# An antibody Fv modelled against ribosomal protein bS6

The target is bS6, a protein of the small ribosomal subunit, from Methylibium petroleiphilum. The site spans a β-sheet face, adjoining loops and nearby helical segments.

Target sequence: MRHYEIVLLIHPDQSEQVPAMLERYKGLVTAAGGKVHRVEDWGRRQLAYLINKLAKAHYLCLNIECSKETLLELETGFKFNDAVLRHLTVVKSKAETAPSIMMKAVEREESRKAPQPQEAAA

Starting design: VH: EVQLVESGGGLVQPGGSLRLSCAASGFEDDDFTRHWVRQAPGKGLEWVASIATGIPMVSYADSVKGRFTISADTSKNTAYLQMNSLRAEDTAVYYCARLMGLYYTGDDDELDPYWGQGTLVTVSS VL: DIQMTQSPSSLSASVGDRVTITCRASQSFKMDQAWYQQKPGKAPKLLIYSGSSLYSGVPSRFSGSRSGTDFTLTISSLQPEDFATYYCQQYELFEGTFGQGTKVEIK

Computed backbone of the complex, before any changes:
Amino acid sequence: MRHYEIVLLIHPDQSEQVPAMLERYKGLVTAAGGKVHRVEDWGRRQLAYLINKLAKAHYLCLNIECSKETLLELETGFKFNDAVLRHLTVVKSKAETAPSIMMKAVEREESRKAPQPQEAAA
Amino acid sequence: EVQLVESGGGLVQPGGSLRLSCAASGFEDDDFTRHWVRQAPGKGLEWVASIATGIPMVSYADSVKGRFTISADTSKNTAYLQMNSLRAEDTAVYYCARLMGLYYTGDDDELDPYWGQGTLVTVSS
Amino acid sequence: DIQMTQSPSSLSASVGDRVTITCRASQSFKMDQAWYQQKPGKAPKLLIYSGSSLYSGVPSRFSGSRSGTDFTLTISSLQPEDFATYYCQQYELFEGTFGQGTKVEIK
């Protein structure tokens, strides 16, 4: 069992599917004896550059504890799901349970509307 | 195995611009993270900017927001730092790096840090 | 904004001494931390990652530990080649903030 952080980019037109997708992925982890330590929904965000001519994506961040086999099953599902544009997996040394710096920035943006040209345009 | 080489440093007047490049060789990753870290003469390390190409996100230190832009060309394994509106306090050696534990993909044996040699940027009248 | 406060800013010690450098994170939500060694005119080298894991090829006299938001680098028996400046770093996905450094001088 190892700790992983997975950032998922979901097609912006599929945002209503996110709750169902999250339940499926969490279920896959827990059914295999793993744990889900943190789930963050960063919402639809401007991409730093275009992906498939899209300017936005719905960002999710999952912090899980699972076997390599479970991770490979998840990643295979990401690759064959057209709603998943990209993913990135990082090995972590510990369970991440506190809000990320990104989640704090998202929360601040929701309470305050301000342009984010460096984070959106670069 | 992996080598990062910075280029584009030099002497520039305040208010000027420079573009730094960070070319990677020996890399096999389709997507990457890169960081720019600077060190003013006789001073400590200061993180400047980061890019994660796979999810594409960028982040900047407060000291450079609005003036610097990090970018990448993944087909060339090259990251860039566009520095505009340069100030005397931007004078430093600029390192390009892949830092341990900030970002990687795949197996444990793919998580090695690498630093380039640095390129000097001097901002003076 | 996470701040890393490193102490002491400099120290002098003799070969064979035990040296301890501390670094405090301003907030507890960053869990991963690294230590770097930098010699004059060279790029930094990684010593410790994930708070306490020794990087490959680093001598075992180096160790890292954590107590809450305090992170410690220990050199158990200082050697002449350990003259350098040491930096702590907090890191997560998109950022890597450094402490201000500790210069270790050998008497």

All structures and outcomes described here are computational predictions, untested by experiment. Numbering is sequential along each chain; binder residues are marked VH or VL, and unmarked residues are the target's. Each trial modifies the working design, the best so far, and replacements carry forward only where stated.

## CDR-H3, CDR-L3 and the sheet face

Trial 1 replaces VH Y103, which lies against L88, VH D107, which grazes K68, and VL L93, which rests on W42: respectively Y to F at position 103, D to E at position 107 and L to V at position 93. The key point is that the set weakens the predicted interaction. No reliable binding arrangement emerges, so the contacts cannot identify a cause.

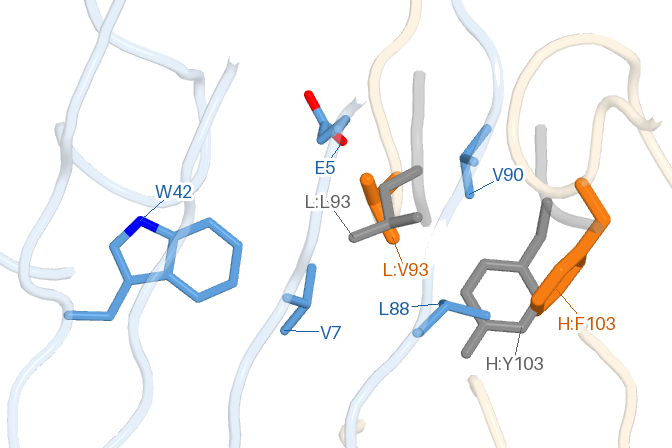
VL L to V at position 93 and VH Y to F at position 103 appear near W42 and L88, with old side chains gray, new ones orange and target residues blue. Only one of the repeated predictions is pictured each time, with dashes for its possible hydrogen bonds; some don't hold up in repeat predictions, and the text doesn't count them.

Trial 2 combines VH Y to G at position 104 with VL L to I at position 93 and VL F to W at position 94. The old tyrosine contacts V90 and V91, the leucine W42, and the phenylalanine M102. What the combination does is reduce predicted binding. The Fv shifts: VL I93 meets L88 and V90, VL W94 meets V7 and W42, and VH G104 only skims E75 and T89. Losing the tyrosine ring may outweigh the new packing.

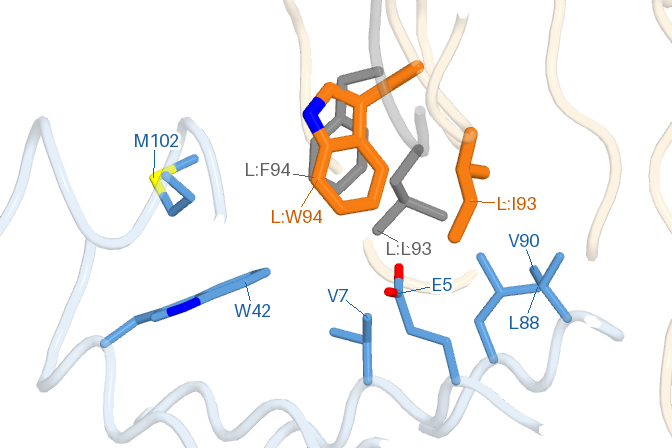
VL L to I at position 93 and F to W at position 94 are shown with V7, W42, L88 and V90.

Trial 3 changes only VL L to R at position 93, where leucine contacts W42. The variant's predicted affinity appears far lower than the working design's. The Fv cannot be placed reliably, plausibly because a long, charged side chain suits this largely hydrophobic patch poorly.

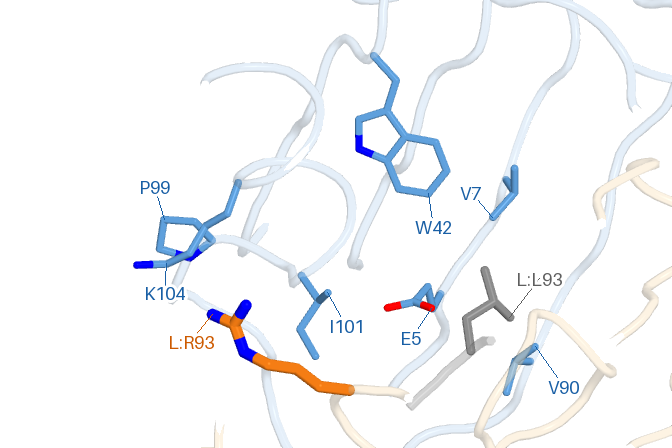
VL L to R at position 93 is overlaid on the earlier design's pose near E5, W42 and V90.

## CDR-H2 and the loop around Y49

Trial 4 pairs VH P to M at position 56 with VL L to K at position 93, again beside W42. The proline nestles among L47, Y49 and I51, its backbone hydrogen bonding to A48 and Y59. Notably, the pair greatly weakens the modelled interaction. No dependable complex results; charge at VL position 93 may again contribute, but the methionine's share is unknown.

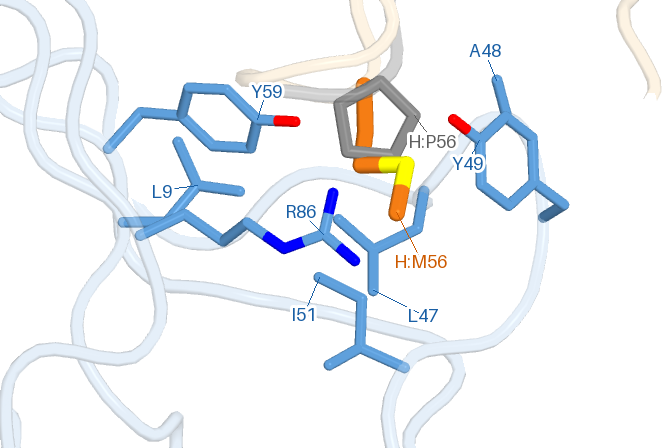
VH P to M at position 56 is shown among L47, A48, Y49 and I51.

Trial 5 makes three VH replacements: D to I at position 31, G to L at position 54 and V to K at position 58. The aspartate grazes R86, the glycine backbone hydrogen bonds to it, and the valine contacts A48. Their net effect is to reduce predicted binding. In a shifted complex, VH I31 meets R86 and VH L54 meets Y49, bonding to Y59 instead of R86. VH K58 finds no lasting partner, so lost packing at A48 may contribute.

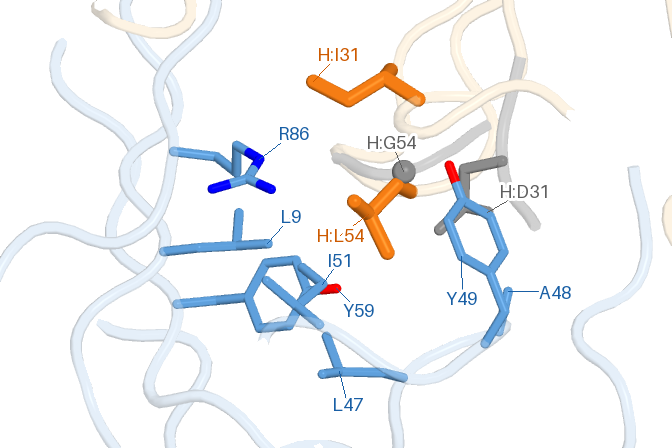
VH G to L at position 54 and D to I at position 31 appear near Y49, Y59 and R86, with the old binder overlaid on the new pose.

Trial 6 introduces VH T to A at position 53, VH Y to I at position 104 and VL E to V at position 92. The threonine backbone hydrogen bonds to Y49, the tyrosine covers V90 and V91, and the glutamate bonds to the I101 backbone. Computed affinity appears lower than the working design's. The Fv moves, VH I104 meets W42, and both hydrogen bonds disappear, as does packing between VH I55 and L9. Any of these changes could matter.

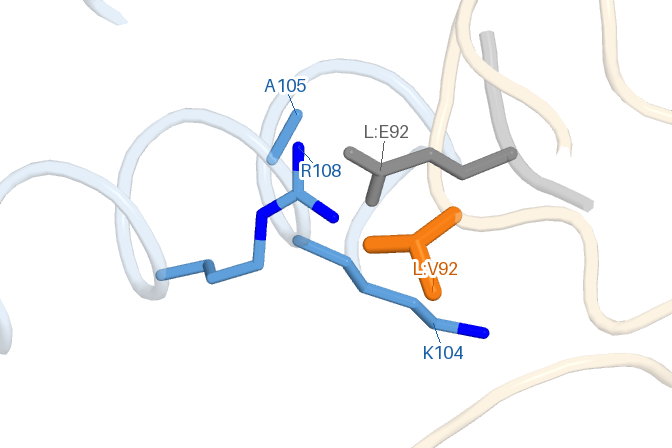
VL E to V at position 92 appears near K104, A105 and R108, with the old binder superimposed on the new pose.

Trial 7 changes only VH V to G at position 58, where valine rests against A48. The main finding is that this sharply weakens the predicted interaction. No trustworthy placement remains. Glycine removes a branched side chain and adds flexibility, which may unsettle CDR-H2.

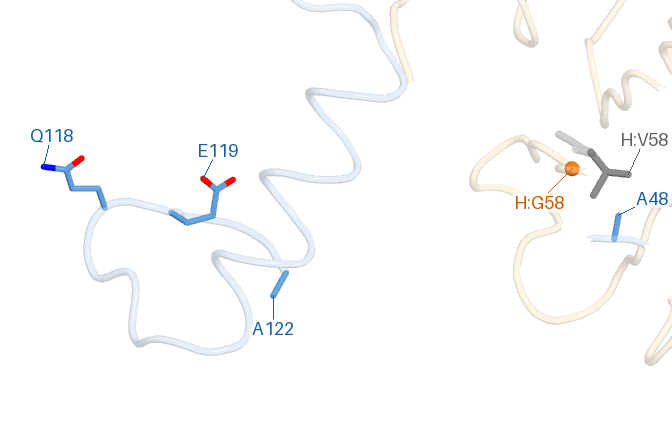
VH V to G at position 58 is shown with A48, Q118, E119 and A122.

## The light-chain loops and the strand around T89

Trial 8 combines VH D to N at position 31, where aspartate grazes R86, with VL E to D at position 92, where glutamate bonds to the I101 backbone. What the pair does is boost predicted binding, and both replacements enter the working design. Neither new residue makes more than glancing contact, but the Fv shifts. VH Y104 leaves V90, meets K68 and L71, and forms a backbone-to-backbone hydrogen bond with T89. The benefit may therefore be indirect, and neither replacement can be credited alone.

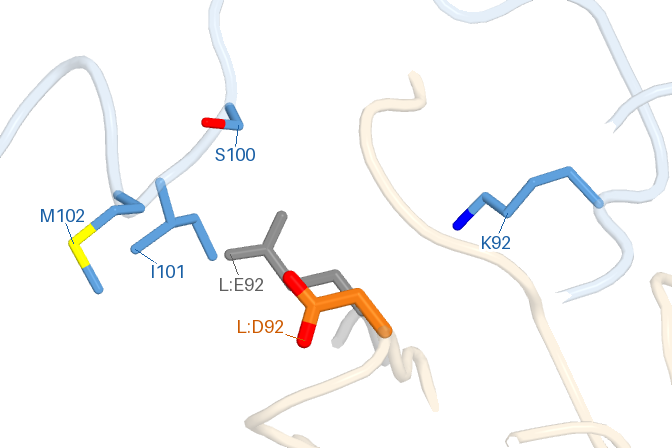
VL E to D at position 92 is shown near K92 and I101.

Trial 9 changes VL D to I at position 32, where aspartate hydrogen bonds to S93, including its backbone. Expected affinity appears far below that of the working design. The complex becomes uncertain, probably because an isoleucine side chain cannot accept those bonds.

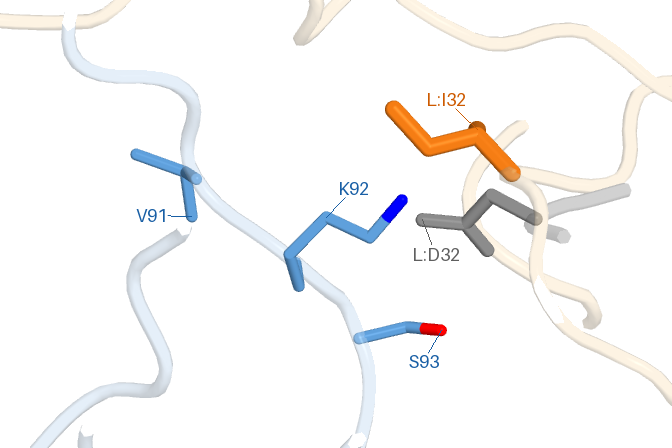
VL D to I at position 32 is shown beside V91, K92 and S93.

Trial 10 makes VH I to R at position 51, VH Y to R at position 104 and VL S to N at position 50. The isoleucine has no persistent contact, the tyrosine touches K68, L71 and T89, and the serine skims S93. The point to note is that the set weakens the modelled interaction. VH R104 keeps the T89 bond and forms a salt bridge with E75, while VH R51 meets Y49 and VL N50 meets S93. However, VH I55 loses its Y59 bond and VH M57 leaves M102, possibly outweighing those gains.

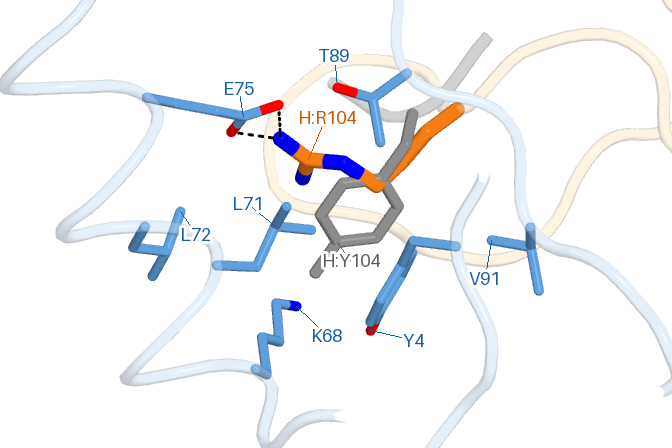
VH Y to R at position 104 is shown with K68, L71, E75 and T89.

Trial 11 pairs VL F to W at position 29 with VL E to D at position 95; the old residues brush K94 and I101, respectively. In essence, the pair leaves predicted binding about as it was, and neither is kept. VL W29 lies against I101 and K104, VL D95 stays peripheral, and VL L93 loses contact with V90, so gain and loss may cancel.

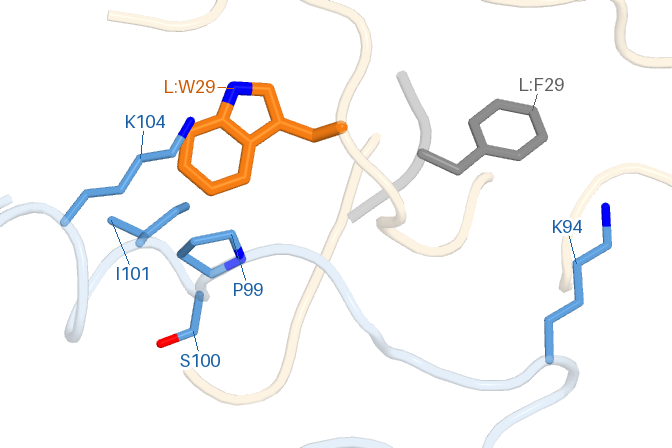
VL F to W at position 29 is shown near K94, I101 and K104.

Trial 12 changes VH G to L at position 101, where glycine makes no sustained target contact. Predicted affinity appears higher than the working design's, and the leucine is retained. It settles against V90 as VL L93 loses that contact, suggesting that it covers this hydrophobic spot more effectively.

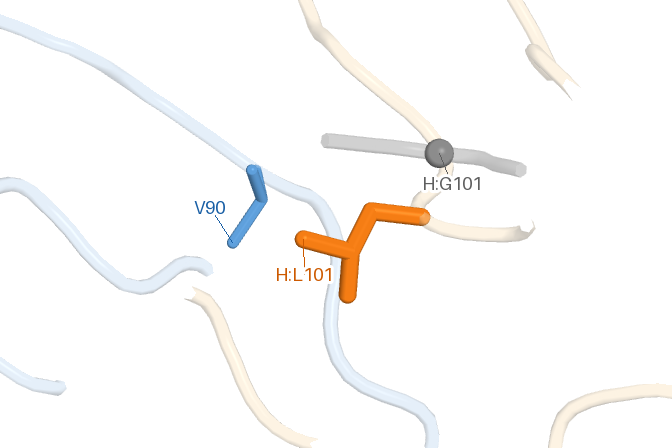
VH G to L at position 101 is shown beside V90.

## The surface around Y59 and the light-chain rim

Trial 13 combines VH M to I at position 57, VL S to Q at position 50 and VL L to V at position 93. The methionine contacts W42, Y59 and M102, the serine grazes S93, and the leucine now touches L88. The central result is a much weaker predicted interaction. VH I57 keeps the same partners, VL Q50 meets S93 and VL V93 meets V90. VH I55 loses its Y59 bond, but the contacts do not readily explain so large a decline.

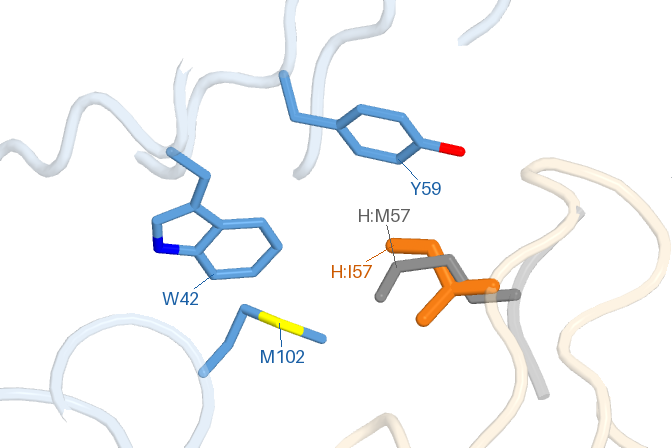
VH M to I at position 57 is shown among W42, Y59 and M102.

Trial 14 makes VH I to L at position 55, VH P to A at position 56 and VL K to N at position 30. The isoleucine covers V7, L9, H87 and L88, the proline sits against the Y49 loop, and the lysine touches A98. What the set does is boost predicted binding, and all three are kept. VH L55 and VH A56 preserve most of the packing and their respective backbone bonds to Y59 and A48. VL N30 adds a hydrogen bond to E96, which may help, although no replacement is isolated.

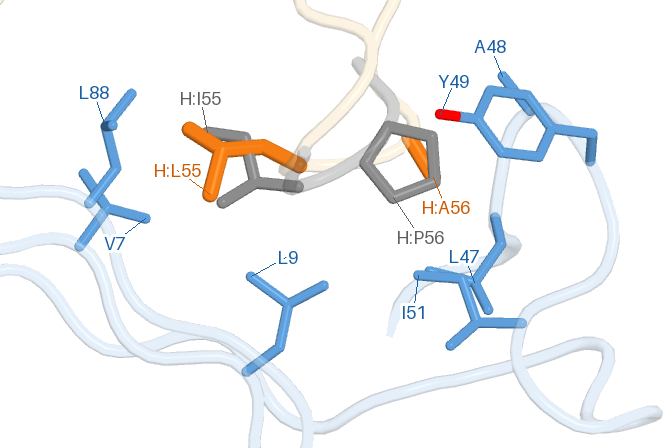
VH P to A at position 56 and I to L at position 55 are shown with V7, L9, Y49 and L88.

## The whole interface

The design from trial 14 is the best overall and is predicted to bind far better than the start.

Final design: VH: EVQLVESGGGLVQPGGSLRLSCAASGFEDDNFTRHWVRQAPGKGLEWVASIATGLAMVSYADSVKGRFTISADTSKNTAYLQMNSLRAEDTAVYYCARLMLLYYTGDDDELDPYWGQGTLVTVSS VL: DIQMTQSPSSLSASVGDRVTITCRASQSFNMDQAWYQQKPGKAPKLLIYSGSSLYSGVPSRFSGSRSGTDFTLTISSLQPEDFATYYCQQYDLFEGTFGQGTKVEIK

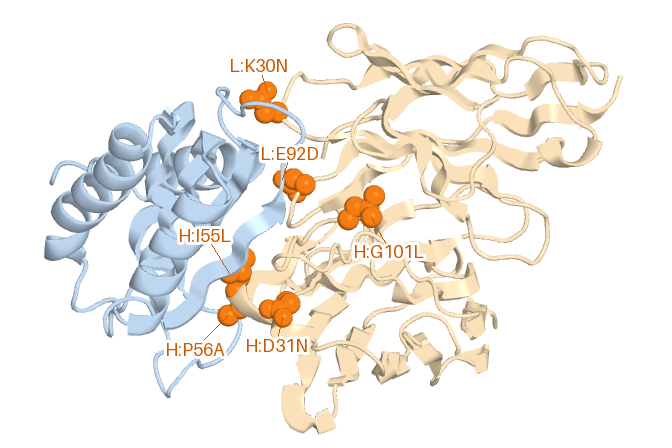
The whole final complex shows the target in pale blue, the binder in pale orange and side chains that differ from the start as orange spheres.

The predictions favor hydrophobic coverage of the sheet, bordered by hydrogen bonds. In CDR-H2, this means an aliphatic residue at VH position 55 against V7, L9 and L88, a compact one at VH position 56 whose backbone pairs with A48, and valine at VH position 58. In CDR-H3, they favor VH L101 near V90 and VH Y104 along T89. The favored light chain keeps VL L93 on the sheet, with polar VL N30 and VL D32 facing the loop from K92 to E96.

Single replacements argue most clearly against arginine at VL position 93, glycine at VH position 58 and isoleucine at VL position 32. Replacing VH Y104 or VH M57 also looks unfavorable, though that evidence comes only from combined replacements.